Q: The target is an HTH hxlR-type domain-containing protein from Candidatus Bathyarchaeota, or possibly one domain of it.

Target sequence: MTPKELKEDLKNLEDNFNFIFQKWSLEILYTLLLKNTAGFGDIKKILEVNSRTLSDKLKMLAKHNYITRKVDSGPPLRVEYSLTRKGKDTVLLALPLLYYSTSV

Starting minibinder: HWRALAREYQRLKRDLRRLARDQGEIVNENLEKNGGSTVDIEELGEASKPIAEELIPVLEELEEVVKKLKEALAQ

Predicted structure:
Amino acid sequence: MTPKELKEDLKNLEDNFNFIFQKWSLEILYTLLLKNTAGFGDIKKILEVNSRTLSDKLKMLAKHNYITRKVDSGPPLRVEYSLTRKGKDTVLLALPLLYYSTSV
Amino acid sequence: HWRALAREYQRLKRDLRRLARDQGEIVNENLEKNGGSTVDIEELGEASKPIAEELIPVLEELEEVVKKLKEALAQ
């Protein structure tokens, strides 16, 4: 790993912390962990979050490579979300910490 | 020396990937036992404790290594 690659990796780590602990980030990832894939309406109903907030958060999670957005062009047109490897690893690592904190 | 720190950083990242994989197996086993779309929270929490116990020191080391790397690379 070169110094340039290492600097970029450290910046990405900081960016991840800024986004992943914002409200709804982990909740969205957890929903997708359990359902494997879900549409906008399914996520909105499960989390009881307004459409604008959910749309903005999904865009940011996709931009930072936590989730993938897929358009299924069949009738009706559907947009579905699923975890990337980064997104899956992130929520999987968050779960043990959440359980640990509740048991102490 | 930043190269030794970079090696530790990469080792810690590999440890995190392994722990994520192990946790994934625990979640998958819990899902399969409970019908494939729900988890038993109490069982999942109990099974996840060893992962958390291993993860915490990895994260503490990672924080320290990242701090030292940022200092070393800033010249």

A: Every structure and binding outcome here comes from computation rather than experiment.

Q: Does editing the binder with p.Tyr9Asp/p.Val27Tyr/p.Ile41Met/p.Leu59Tyr disrupt its association with the target?

A: Yes, predicted association is severely disrupted, so the starting design remains the reference, the best so far. In the binder's first helix, Tyr9 lies against target Leu6, Asp9 and Leu10 and hydrogen-bonds to that aspartate. Its replacement loses all this and brings like charges together. Binder Tyr27 adds a hydrogen bond to the target's Leu33 backbone, while in the second helix Met41 only grazes target Tyr30 and Tyr59 still meets target Leu97. Position 9 is a plausible culprit, but this step cannot isolate it.

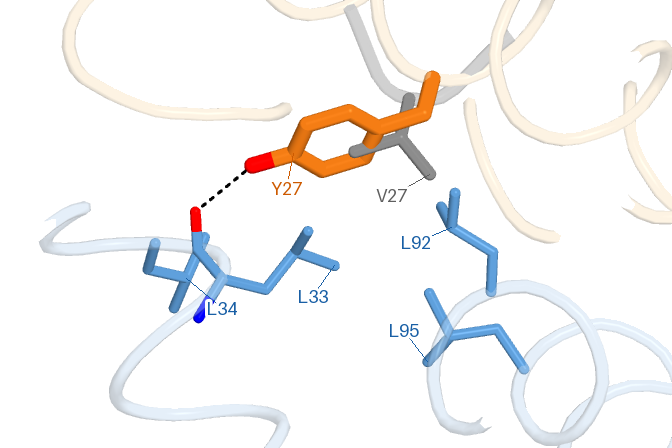
Binder edit p.Val27Tyr near target Leu33, Leu34, Leu92 and Leu95, with the old side chain gray, the new one orange and target residues blue. These views use one predicted model apiece and draw its polar contacts as dashes; the discussion ignores those that don't recur across predictions.

Q: Would you expect p.Leu31Met to help this binder engage the target?

A: Yes, it should help, and it joins the reference. Leu31, in the binder's first helix, hardly reaches target Leu34, whereas methionine settles against it. The longer, more flexible chain probably closes a hydrophobic gap.

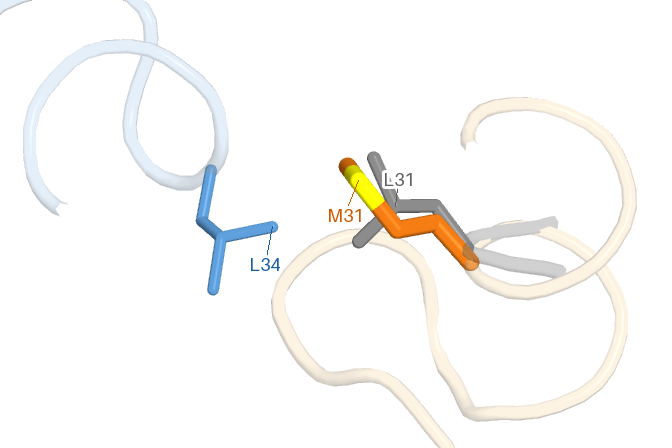
Binder edit p.Leu31Met beside target Leu34.

Q: Say whether p.Gly45Trp raises binding.

A: It doesn't; it lowers predicted binding and is dropped. Gly45, in the binder's second helix, only skims target Tyr99, while tryptophan covers Tyr99 and Ser103. Farther off, binder Val66 gains target Leu13 and binder Leu69 loses target Leu10, suggesting that the bulky ring shifts how the helix sits.

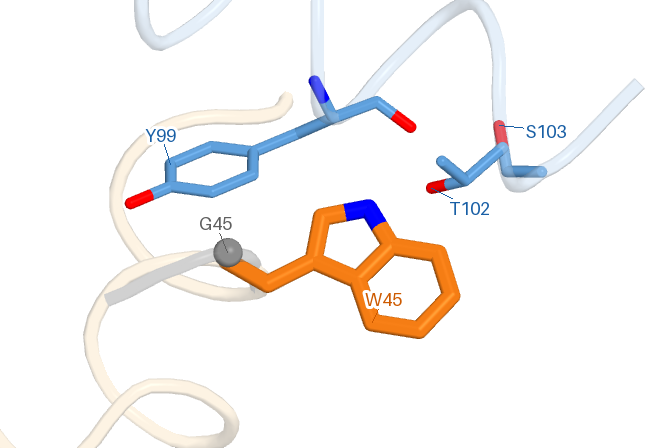
Binder edit p.Gly45Trp near target Tyr99, Thr102 and Ser103.

Q: Does p.Gln23Asp disrupt the binder's association with the target?

A: No, predicted association is essentially unaffected, and the reference stands. Either side chain rests against target Leu92 and Pro96 from the first helix, so glutamine's extra length seems dispensable. Binder Ser48 loses contact with target Tyr99, and binder Leu59 with target Leu97, at no evident cost.

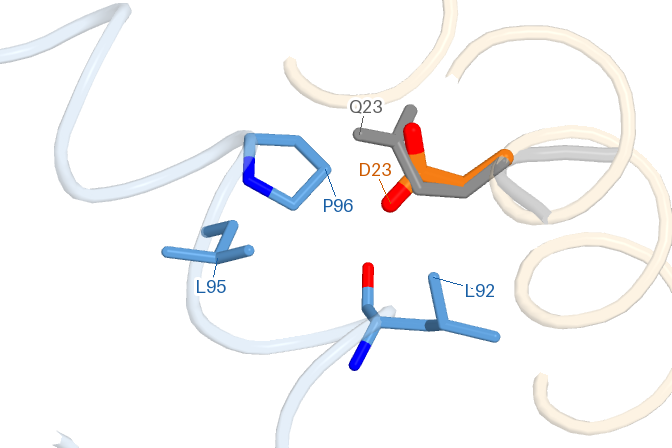
Binder edit p.Gln23Asp near target Leu92, Leu95 and Pro96.

Q: Would you expect p.Tyr9Met/p.Ile41Thr/p.Leu59Glu/p.Lys70Glu to help engagement?

A: No, it should greatly hinder engagement, and none of it is kept. Binder Met9 retains target Leu10 but gives up Leu6 and the hydrogen bond to Asp9. Binder Glu59 pulls away from hydrophobic target Leu97, and reversing the charge at binder position 70 turns a salt bridge with target Glu14 into likely repulsion. Any of these could outweigh the closer contact between binder Thr41 and target Tyr99.

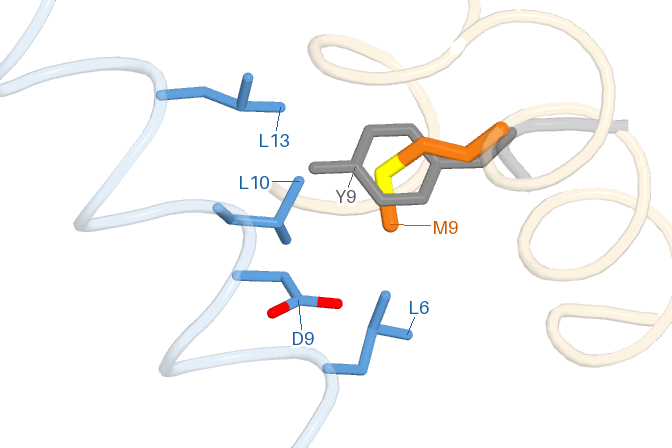
Binder edit p.Tyr9Met near target Leu6, Asp9, Leu10 and Leu13.

Q: Say whether p.Ile56Tyr raises binding.

A: It doesn't; modelled binding falls, so isoleucine stays. From the binder's second helix, Ile56 leans on target Tyr100, and tyrosine reaches Leu97 as well. Binder Ser48 again loses target Tyr99, but that was harmless earlier, so the contacts leave the decline unexplained.

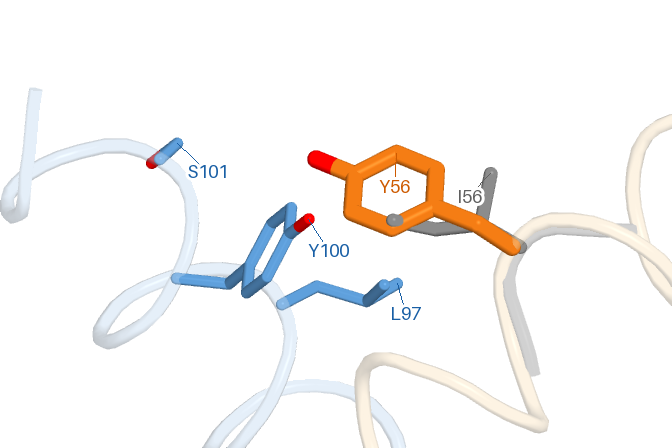
Binder edit p.Ile56Tyr near target Leu97, Tyr100 and Ser101.

Q: Does p.Leu59Ile disrupt association?

A: Yes, association is disrupted in the prediction, and the reference keeps leucine. Both isomers contact target Leu97, but with isoleucine, binder Ser48 and Leu69 part from target Tyr99 and Leu10, respectively. Branching nearer the backbone may alter the second helix's fit, so hydrophobicity alone seems insufficient here.

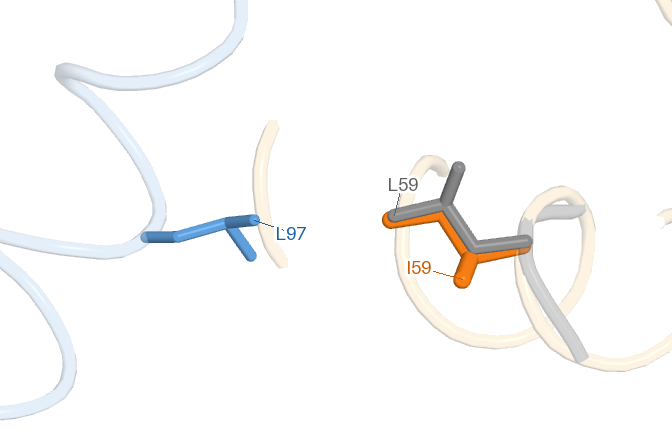
Binder edit p.Leu59Ile beside target Leu97.

Q: Would you expect p.Ser48Trp to help the binder engage?

A: No, it should hinder engagement, so it is set aside. Ser48, in the binder's second helix, sits against target Pro96 and Tyr99. Tryptophan adds Leu95 and Tyr100, and hydrogen bonds appear from binder Gln23 to the target's Leu92 backbone and from the binder's Gly45 backbone to target Tyr100. These gains don't account for the result, though the ring may be too large for a closely fitting spot.

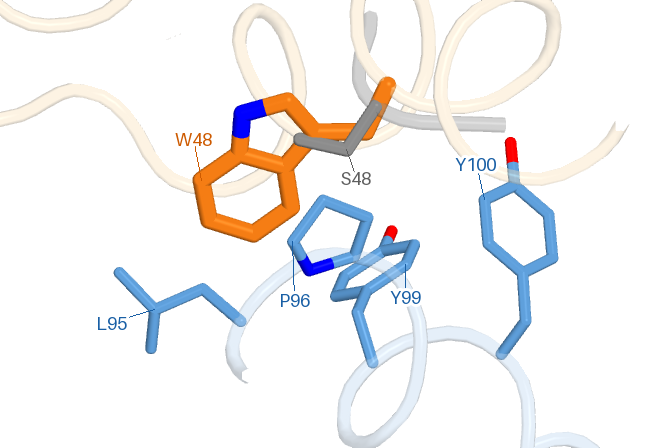
Binder edit p.Ser48Trp near target Leu95, Pro96, Tyr99 and Tyr100.

Q: Say whether p.Val27Ile raises binding.

A: It doesn't; it sharply lowers predicted binding, and valine stays. Val27, in the binder's first helix, nestles against target Leu92, whereas isoleucine only brushes Leu33, Leu92 and Leu95. Binder Leu69 also loses target Leu10. The added carbon may spoil a snug fit, although the drop is large for so modest a change.

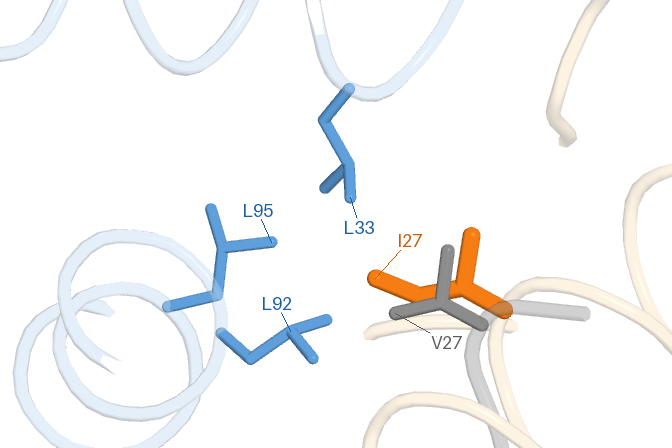
Binder edit p.Val27Ile near target Leu33, Leu92 and Leu95.

Q: Does p.Ser37Phe disrupt association with the target?

A: Yes, modelled association is disrupted, and the edit is discarded. Ser37, in the loop between the binder's helices, grazes target Leu34, and phenylalanine makes only glancing contact with Leu34 and Lys35. The contacts show no clear cause, but the ring may be left largely exposed to water.

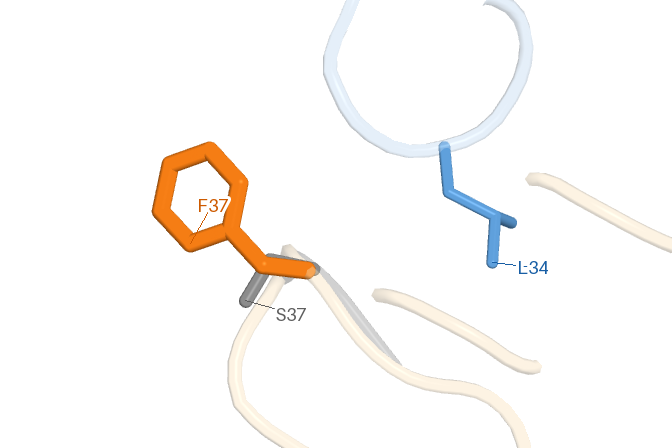
Binder edit p.Ser37Phe beside target Leu34.

Q: Would you expect p.Lys13Val/p.Ala52Glu/p.Leu59His/p.Leu69Asn to help engagement?

A: No, it should hinder engagement badly, and the reference is unchanged. In the reference, binder Lys13 forms a salt bridge with target Asp9. Binder Ala52 fits against target Pro96 and Tyr100, binder Leu59 against target Leu97, and binder Leu69 against target Leu6 and Leu10. The edited binder cannot be placed reliably, so its contacts are unknown. Removing a charge partner while making hydrophobic positions polar plausibly explains the loss, with no single edit to blame.

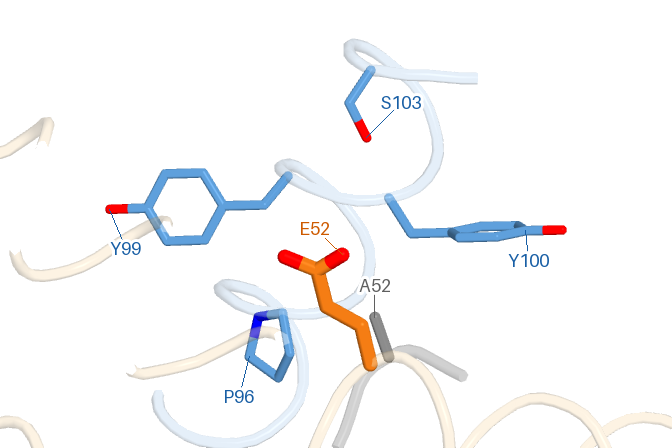
Binder edit p.Ala52Glu near target Pro96, Tyr99, Tyr100 and Ser103.

Q: Say whether p.Gln10Ala raises binding.

A: It doesn't; predicted binding is about flat, and the reference holds. Gln10, in the binder's first helix, touches target Met1, while alanine makes no consistent contact. Glutamine apparently contributes little there.

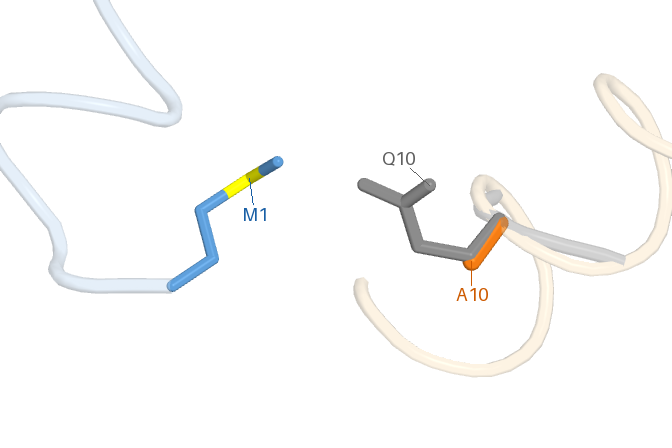
Binder edit p.Gln10Ala near target Met1.

Q: Does p.Gly24Glu disrupt the binder's association?

A: No, association is predicted to be promoted, and the reference now carries Glu24 alongside Met31. Glycine, in the binder's first helix, scarcely meets target Leu92. Glutamate lays its carbon chain against that leucine and forms salt bridges with target Arg85 and Lys88. It likely suits this mix of hydrophobic surface and positive charge, and it also favors a helix more than glycine does.

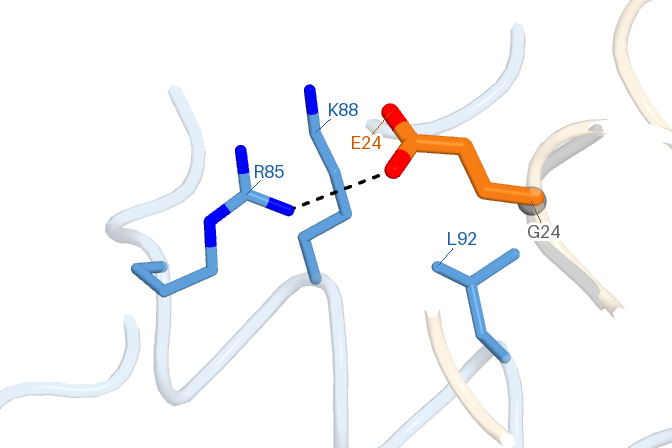
Binder edit p.Gly24Glu near target Arg85, Lys88 and Leu92.

Q: Would you expect p.Gln10Asp/p.Ala20Leu/p.Lys70Thr/p.Leu73Asn to help engagement?

A: No, it should hinder engagement severely, and the set is dropped. Binder Thr70 forfeits the salt bridge with target Glu14. Binder Leu73 covers target Pro3, Leu6 and Lys7 and hydrogen-bonds to Lys7 through its backbone, but asparagine just skims Lys7. Binder Asp10 stays marginal at target Met1. Binder Leu20 adds target Leu92 to alanine's contacts with Asp89 and Leu93, yet binder Leu16 and Leu55 both lose that Leu93. Crowding there and a loosened end of the second helix may both contribute.

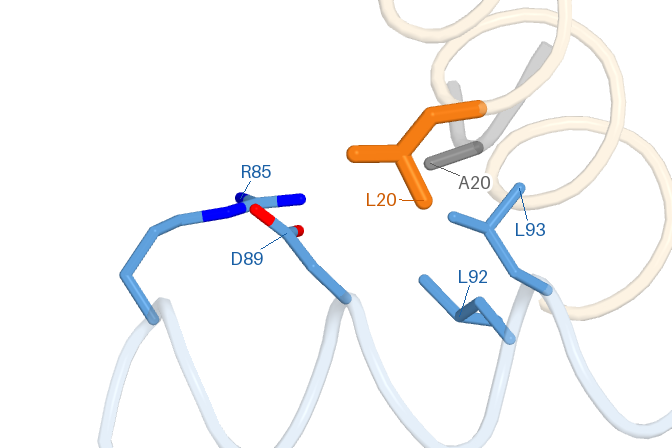
Binder edit p.Ala20Leu near target Arg85, Asp89, Leu92 and Leu93.

Q: Say whether p.Lys13Arg/p.Glu24Asp/p.Lys49Arg/p.Leu55Tyr raises binding.

A: It doesn't; computed binding drops steeply, so the reference stays. Binder Arg13 preserves the salt bridge with target Asp9, and binder Arg49 only brushes target Tyr100, Ser103 and Val104. The shorter binder Asp24 holds target Lys88 but loses Arg85. Binder Tyr55 keeps leucine's contacts with target Leu93 and Leu97 and adds a hydrogen bond to the Leu93 backbone, while binder Leu16, Val27 and Ser48 separate from target Leu93, Leu92 and Pro96, respectively. The ring may wedge the surfaces apart, but its effect is not isolated.

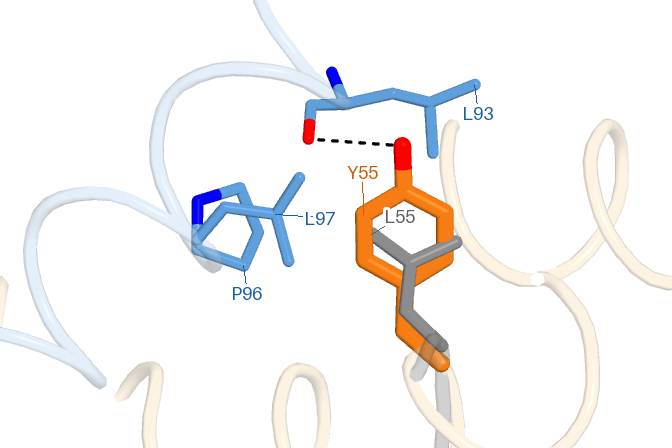
Binder edit p.Leu55Tyr near target Leu93, Pro96 and Leu97.

Q: Does p.Gln10Phe/p.Ile26Leu/p.Ser37Asp/p.Ile41Asp disrupt association?

A: No, predicted association is promoted, and all four edits enter the reference. Where glutamine grazes target Met1, binder Phe10 spreads across Met1, Leu6 and Asp9. Binder Asp41 sits against target Tyr99 and hydrogen-bonds to it, improving on isoleucine's faint contact. Binder position 26 still has no lasting target contact, position 37 remains marginal at target Leu34 and Lys35, and binder Leu16 loses target Leu93. Phe10 and Asp41 are the likeliest contributors, though neither is tested alone.

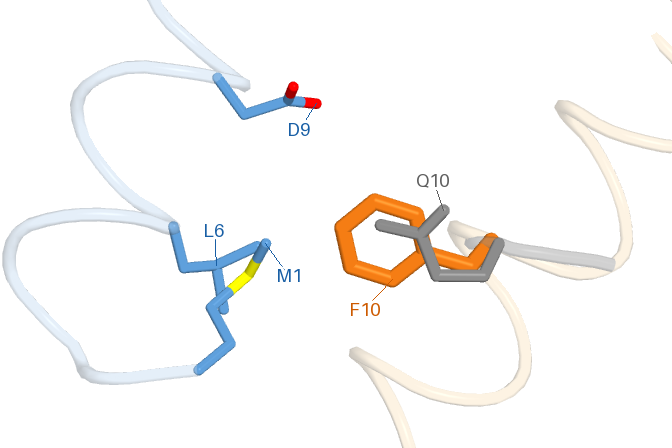
Binder edit p.Gln10Phe near target Met1, Leu6 and Asp9.

Q: Which design is best overall?

A: The one carrying p.Gln10Phe/p.Gly24Glu/p.Ile26Leu/p.Leu31Met/p.Ser37Asp/p.Ile41Asp. It is predicted to bind far better than the starting design, with a confidently modelled interface.

Final sequence: HWRALAREYFRLKRDLRRLARDQEELVNENMEKNGGDTVDDEELGEASKPIAEELIPVLEELEEVVKKLKEALAQ

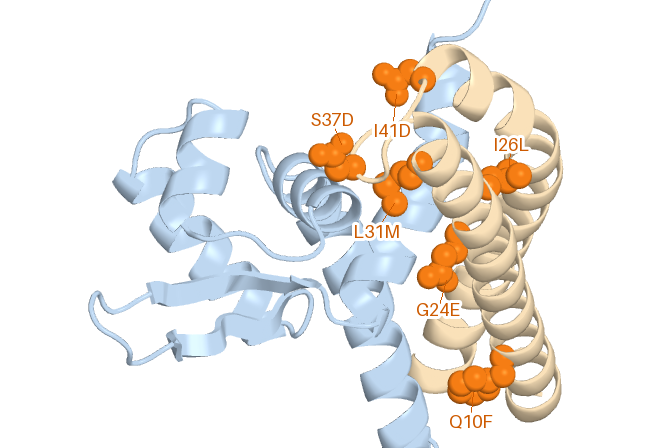
The whole final complex, with the target pale blue, the binder pale orange and side chains that differ from the start as orange spheres.

Q: What does this target want from a binder?

A: The predictions favor closely fitted hydrophobic side chains bordered by matching charges. Binder Trp2, Tyr9, Phe10, Val66, Leu69 and Leu73 cover the target's N-terminal patch around Pro3, Leu6 and Leu10. Small binder Ala20, Ser48 and Ala52, with aliphatic Ile51, Leu55 and Ile56, fit the target surface from Leu93 to Tyr100.

Single edits support glutamate at binder position 24, facing target Arg85 and Lys88, and methionine at 31, against target Leu34. They also favor keeping binder Val27 and Leu59, although neither is a prominent contact in the final model. Combined edits give weaker support to binder Lys13 and Lys70 opposite target Asp9 and Glu14, an aromatic ring at binder position 10, and a hydrogen-bond partner for target Tyr99 at binder position 41.

The predictions disfavor the large rings tried at binder positions 37, 45, 48 and 56, and isoleucine at 27 or 59. Less certainly, they argue against acids facing target Asp9 or Glu14 and polar replacements for the interface leucines. Extra contacts alone do not ensure better predicted binding.